# Substitutions in a minibinder against a RimJ/RimL family acetyltransferase

The target is a RimJ/RimL family protein N-acetyltransferase from Chitinophagaceae, possibly one domain of the full protein.

Target sequence: MKTITETPQLQLRTFSADDDAFVLSLLNTPSWLKYIGDRKVKTLKDAQRYIMNSLLRLYKDQGYGAWVVVLKETEQPIGICGLFKRRYLEHPDLGFAFLPDAEGKGYAYEASVAALEYSQRQLHLPMIYAITHPENRRSGRLLTRLGFNQHGTIQPAGESEPLLLFKKLLFEGWK

Starting minibinder, 80 residues: QSAAEELGVHLKWLFHILKKRNPNAKEFSADEIIELANKRSELKEFAEFIKKESSSSKISAEELKSLMDKFFEEFIKRNQ

Structure prediction before any mutation:
Amino acid sequence: MKTITETPQLQLRTFSADDDAFVLSLLNTPSWLKYIGDRKVKTLKDAQRYIMNSLLRLYKDQGYGAWVVVLKETEQPIGICGLFKRRYLEHPDLGFAFLPDAEGKGYAYEASVAALEYSQRQLHLPMIYAITHPENRRSGRLLTRLGFNQHGTIQPAGESEPLLLFKKLLFEGWK
Amino acid sequence: QSAAEELGVHLKWLFHILKKRNPNAKEFSADEIIELANKRSELKEFAEFIKKESSSSKISAEELKSLMDKFFEEFIKRNQ
Repeated sequence: MKTITETPQLQLRTFSADDDAFVLSLLNTPSWLKYIGDRKVKTLKDAQRYIMNSLLRLYKDQGYGAWVVVLKETEQPIGICGLFKRRYLEHPDLGFAFLPDAEGKGYAYEASVAALEYSQRQLHLPMIYAITHPENRRSGRLLTRLGFNQHGTIQPAGESEPLLLFKKLLFEGWK
Repeated sequence: QSAAEELGVHLKWLFHILKKRNPNAKEFSADEIIELANKRSELKEFAEFIKKESSSSKISAEELKSLMDKFFEEFIKRNQ
């Protein structure tokens, strides 16, 4: 378990095996099921396998992944915010998802600003994508506030409808 | 965000990465510039530009900035 970055209220860290109950709760929220999809994680054992196979492996393979957002005040995980790599996108994409009682409090914005700064300064990425369902208007507004611009749509294999594609440049221009 | 903005960001990124990988170098390998540029679709035309414009296996930082300026200005003119 490693601290990635911190903010005044938040710590972003890698997953550990002890996050199984958090993963079980998060992946079964209504928002997750509607906008991200059912990962078939229904027991603590399922969550433990998901952590090992889908979360921890990516850190070693690519140097980034989903990060746990921990509220410093309670020391409890409240969501995720991190970087994902899709085979159909040339650059990583920012993703976030929070437990319902942590929504609407500015944590997604605060975590995302920190994740983007880390992406520029530590990962040296020139740009980042983001993908969201058109109906997920909260995420779209958050992405706009973070300085992303909508750049058309994309429909990956297996999606029944197009998703909105956003992009953000992380470096200043040439001149 | 325009195509010119994206090109400019990727040129700045390429220069940054070259300096980071070679912190004390006064010159960069043309092959290294081309290799790194080819890893990004946004820079593939720049990689070809360097192949055609450079007569040397080594390119100074000042020469590279000049080549980037030339490429960027030609790109803007071409896409207006």

The site on the target combines strand residues M127, N149, K167 and L169 with loop residues E90, H91, H124 to P126, and F171 to K175. The binder faces it with helix 1, helix 4 and a loop around position 41. Every residue numbered above 80 here belongs to the target. All structures and changes in binding are predicted, not measured.

## K39->Q

Binder K39, in helix 2, only grazes target E90. Introducing K39->Q is predicted to leave binding about the same. Glutamine is equally marginal to E90, suggesting that the positive charge contributes little. The starting design remains the incumbent.

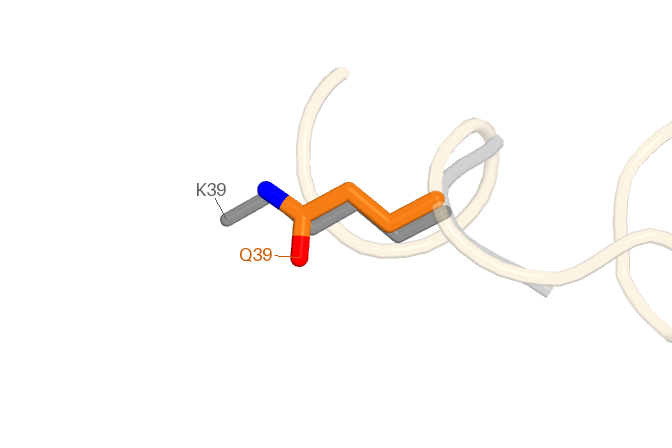
K39->Q, with the old side chain gray and the new one orange; target residues, blue in these close-ups, are too distant to appear here. Here and below, any dashes link polar atoms that lie close in one sampled model; a bond that most other predictions lack is treated as absent in the text.

## H10->F

Phenylalanine replaces binder H10, which lies against target P126 and M127 from helix 1. The predicted outcome for binding is an improvement. F10 keeps both neighbours and adds target H91. A nonpolar ring probably suits the proline and methionine surface better than a polar imidazole does. This design becomes the incumbent, and F10 is carried forward.

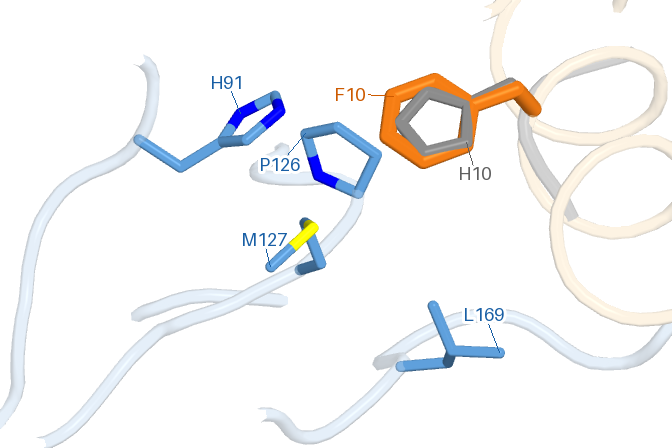
H10->F beside target H91, P126, M127 and L169.

## Q1->V, I17->M and F72->I

Binder Q1 rests on target L169, I17 in helix 1 skims H124, and F72 in helix 4 meets W174. Carrying these substitutions, the binder forms a modelled interaction that roughly matches the incumbent's.

V1 keeps L169, M17 engages H124 more fully, and I72 hardly reaches W174. Binder F15 and K65 now meet W174, and R40 meets P126. Gains may offset a loss at position 72, but the effects cannot be separated. None is kept.

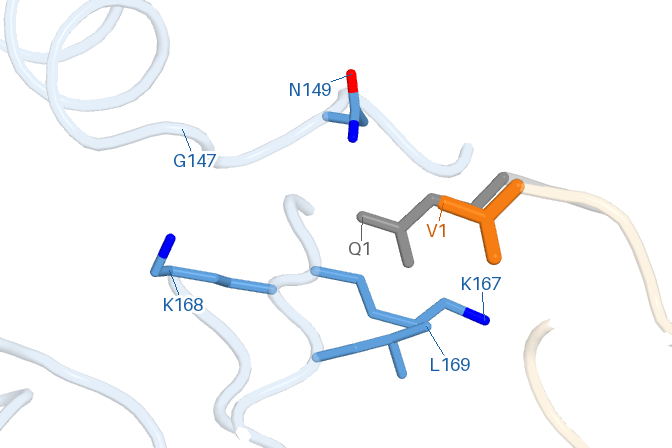
Q1->V near target N149, K167 and L169.

## K12->H, I17->R and K20->Q

Along binder helix 1, K12 lies against target W174, I17 brushes H124, and K20 contacts that same histidine. This set underperforms the incumbent in predicted binding.

H12 leaves W174 and hydrogen-bonds to the backbone of target E172. R17 leans on H124 and Q20 hydrogen-bonds to it, while binder H16 loses its own hydrogen bond there. The new polar contacts may not repay those displaced, though no single substitution can be blamed. The incumbent stays.

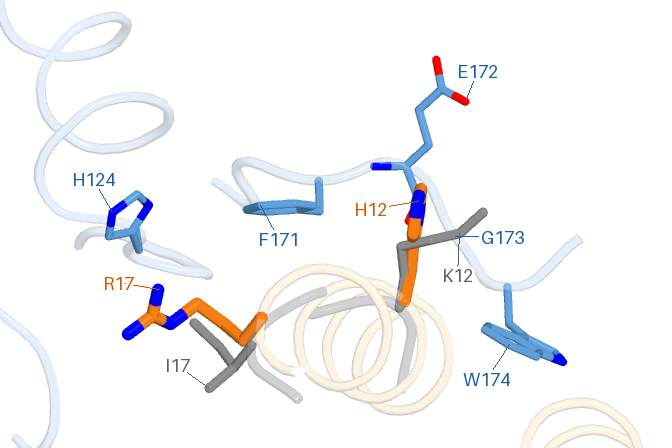
K12->H and I17->R with target H124 and F171 to W174.

## V9->A

Binder V9, in helix 1, sits against target L169 and F171. Introducing V9->A is expected to leave binding intact. Alanine still reaches both, and binder R40 gains contact with P126. A methyl group seems sufficient for this hydrophobic patch, but the substitution is not adopted.

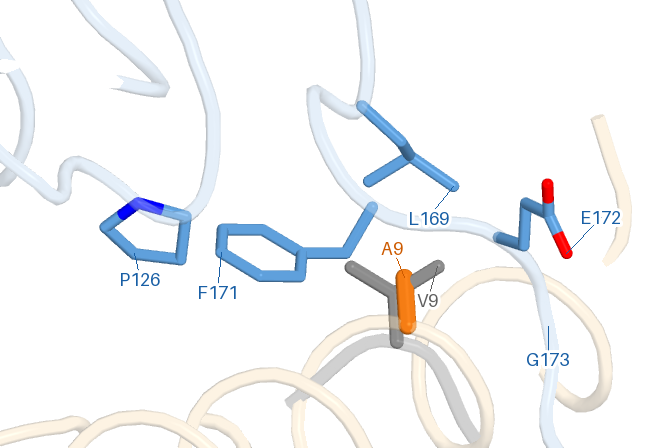
V9->A among target P126, L169 and F171.

## Q1->G, V9->L and M68->E

These substitutions alter binder Q1, on target L169; V9, on L169 and F171; and M68, which meets W174 from helix 4. The predicted outcome is a steep decline in binding, and the set is dropped.

The binder cannot be placed reliably, so contacts offer no explanation. Leucine might crowd position 9, or glutamate might bury a charge beside the target's indole ring, but both ideas are conjecture.

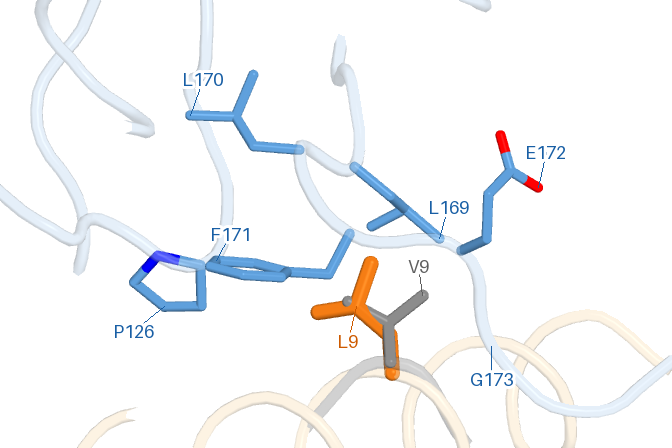
V9->L with target P126 and L169 to G173.

## W13->T

Binder W13, in helix 1, lies against target P126 and F171 and hydrogen-bonds to the H124 backbone. With W13->T, the computed interaction is far weaker than the incumbent's.

Threonine still touches P126 and F171, but the hydrogen bond is gone. New contacts from binder V9, H16 and R40 do not compensate. The indole probably matters for both its broad surface and its well-placed NH donor. W13 stays.

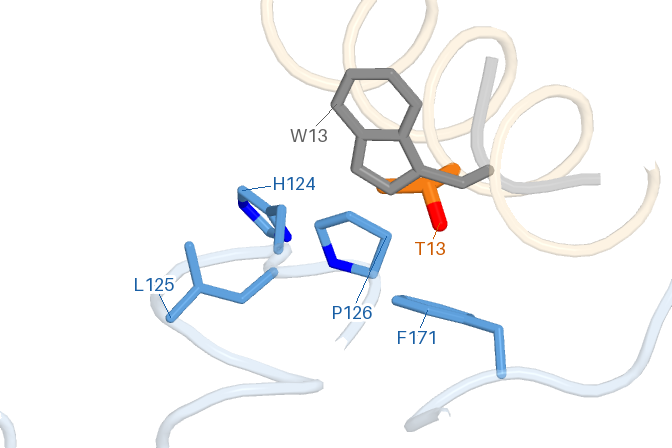
W13->T beside target H124, L125, P126 and F171.

## F10->Y, L11->F and D69->E

Binder F10 covers target H91, P126 and M127. L11 touches W174, to which D69 hydrogen-bonds from helix 4. In predicted binding, this set falls far short of the incumbent.

Y10 hydrogen-bonds to H91 but loses M127, while F11 stays on W174. E69 exchanges the hydrogen bond for simple contact with W174 and a salt bridge to target K175. Losing M127 or that hydrogen bond could be responsible, but neither is isolated. The set is discarded.

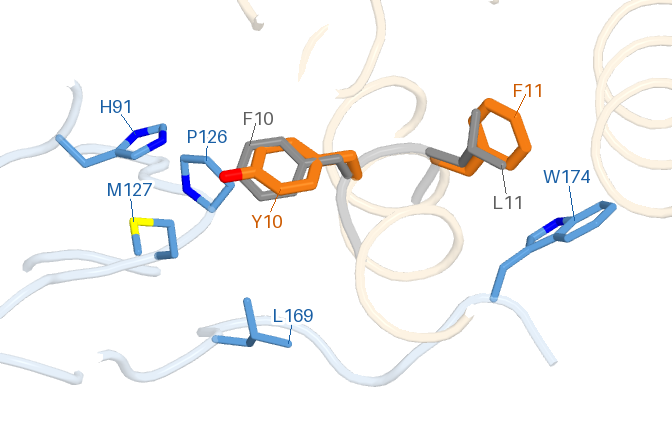
F10->Y and L11->F with target H91, P126, M127, L169 and W174.

## W13->L

Binder W13 spans target P126 and F171 while bonding to the H124 backbone. Introducing W13->L is predicted to lower binding sharply.

Leucine retains only P126. Binder H16 loses H124 and F171, and K20 loses H124, despite gains elsewhere by Q1, V9 and F15. Since polar threonine and nonpolar leucine both fare badly, tryptophan's size and hydrogen bond likely matter beyond hydrophobicity alone. The incumbent stands.

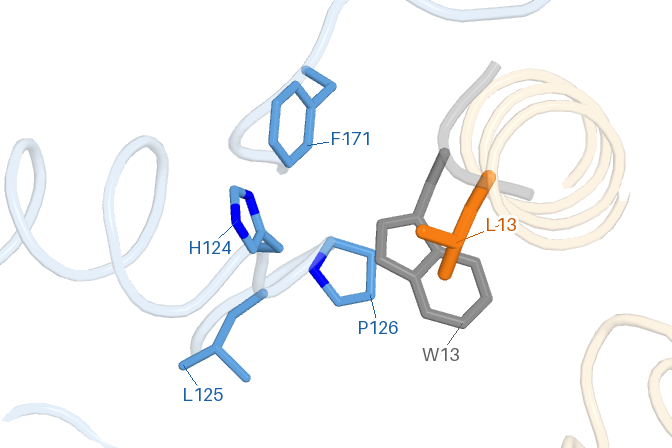
W13->L beside target H124, L125, P126 and F171.

## K20->R

Arginine replaces binder K20, which reaches target H124 from helix 1. The computed outcome for binding is essentially no change. R20 keeps the contact and adds a hydrogen bond to H124, perhaps worth little because water competes for the same groups. K20 is retained.

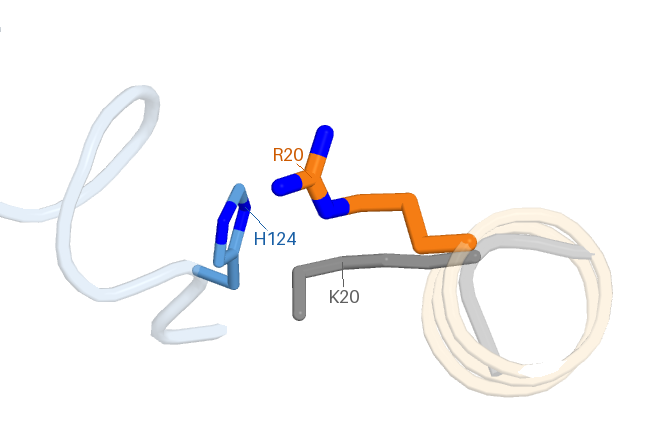
K20->R next to target H124.

## E42->F

Binder loop residue E42 hydrogen-bonds to target H91 while sitting near the similarly charged E90. Carrying E42->F, the binder forms a predicted interaction weaker than the incumbent's.

Phenylalanine finds no lasting contact with the target, although binder K65 gains W174. The bond to H91 apparently outweighs any repulsion from E90, so E42 stays.

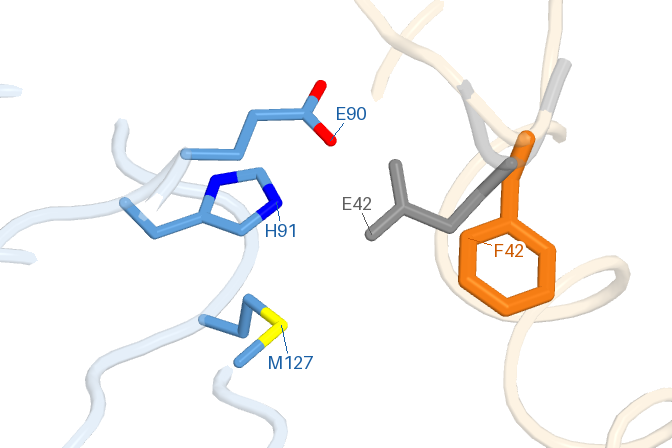
E42->F near target E90, H91 and M127.

## G8->V, K12->I and D69->S

These binder positions all engage target W174: G8 in helix 1 through a hydrogen bond between backbones, K12 by lying alongside it, and D69 through another hydrogen bond. The set underperforms the incumbent by a wide margin in modelled binding.

V8 scarcely reaches W174, I12 contacts G173 and W174, and S69 has no stable partner. Binder L11 and F72 lose W174, and H16 loses its bond to H124. Valine may obstruct the close approach that glycine allows, and serine may be too short, but their shares are unknown. None is kept.

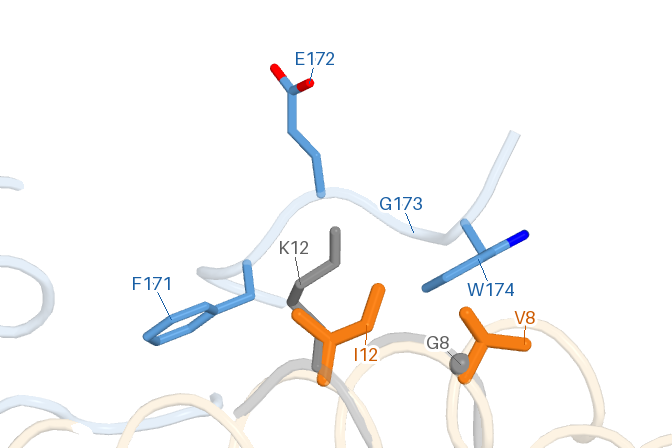
K12->I and G8->V with target F171, E172, G173 and W174.

## E6->F, W13->V and M68->V

Binder E6, in helix 1, forms a salt bridge with target K167. W13 engages H124, P126 and F171, and M68 touches W174. Introducing these substitutions is expected to lower binding greatly.

No trustworthy bound arrangement emerges, so new contacts cannot be assigned. Removing W13 is a plausible cause given the threonine and leucine results, though the other substitutions may contribute. The incumbent is unchanged.

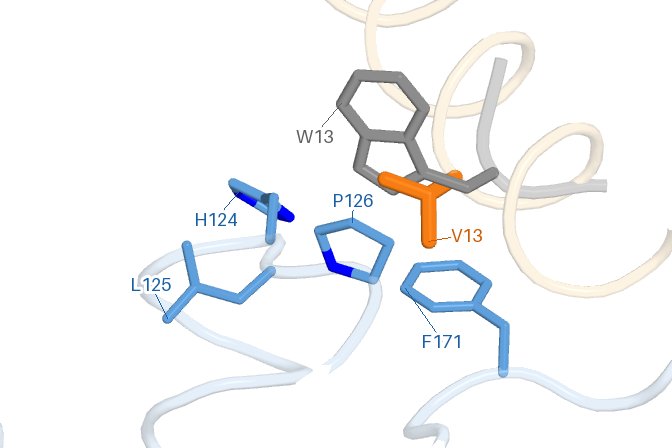
W13->V, laid onto the earlier design's pose, with target H124, L125, P126 and F171.

## L11->M

Methionine replaces binder L11, which flanks target W174 from helix 1. The predicted outcome is no appreciable change in binding. M11 meets the same tryptophan, suggesting that a similarly sized nonpolar chain serves equally well. L11 stays.

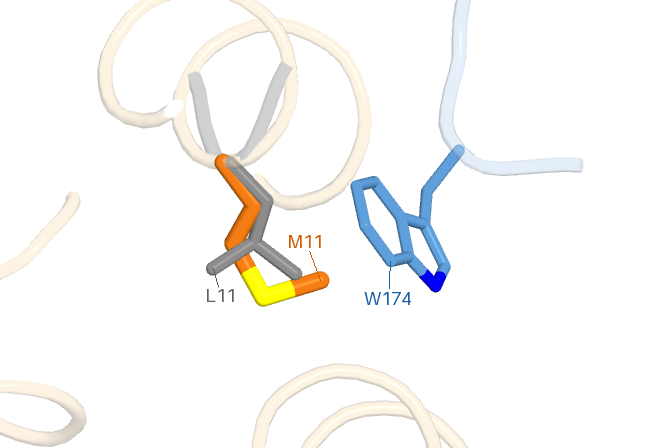
L11->M beside target W174.

## K12->Q, R40->H and M68->A

Binder K12 and M68 both contact target W174, while loop residue R40 only skirts E90, H91 and P126. This set outperforms the incumbent in predicted binding and is carried forward.

Q12 shifts to target E172, H40 settles against H91 and P126, and A68 still touches W174, now joined by binder F15 and K65. A compact ring may fit position 40 better, and smaller neighbours may let W174 nestle between the helices. No substitution can be credited individually.

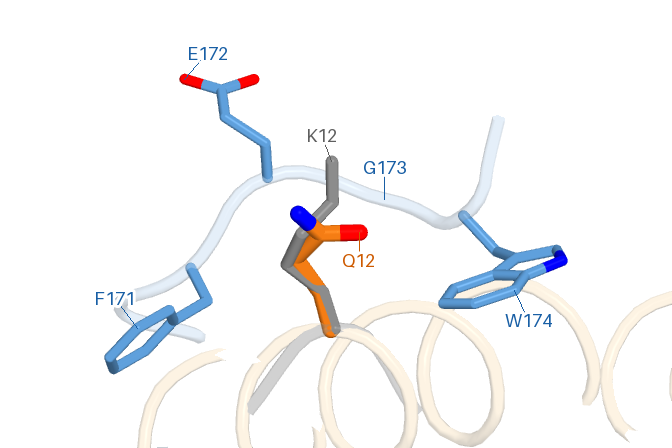
K12->Q with target F171, E172, G173 and W174.

## The resulting design and what the target wants

The best design overall carries H10->F, K12->Q, R40->H and M68->A. Its predicted binding is far better than that of the starting design, and its interface is modelled with confidence.

Final sequence: QSAAEELGVFLQWLFHILKKRNPNAKEFSADEIIELANKHSELKEFAEFIKKESSSSKISAEELKSLADKFFEEFIKRNQ

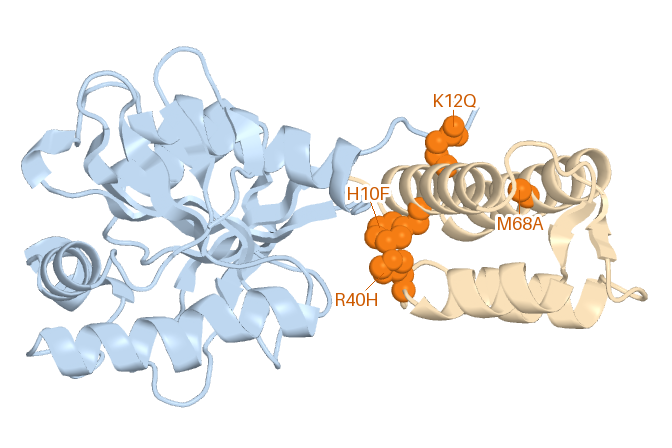
The whole final complex, with the target pale blue, the binder pale orange and side chains that differ from the start as orange spheres.

The predictions favor aromatic side chains from helix 1 around target P126. Binder position 13 calls for tryptophan, which also reaches F171 and the H124 backbone, and position 10 prefers phenylalanine to histidine. In the binder loop, they favor a hydrogen-bonding partner for target H91 at position 42 over a hydrophobic ring. H40, Q12 and A68 are supported only as a group.

Around target W174, the predictions appear to favor glycine at binder position 8, aspartate at 69 and nonpolar neighbours, though this evidence comes mostly from combined substitutions. Alanine at 9, methionine at 11, arginine at 20 and glutamine at 39 are each tolerated without predicted gain. The predictions argue against shrinking W13, removing the bond from E42 to H91 and, less certainly, disturbing the hydrogen bonds to W174.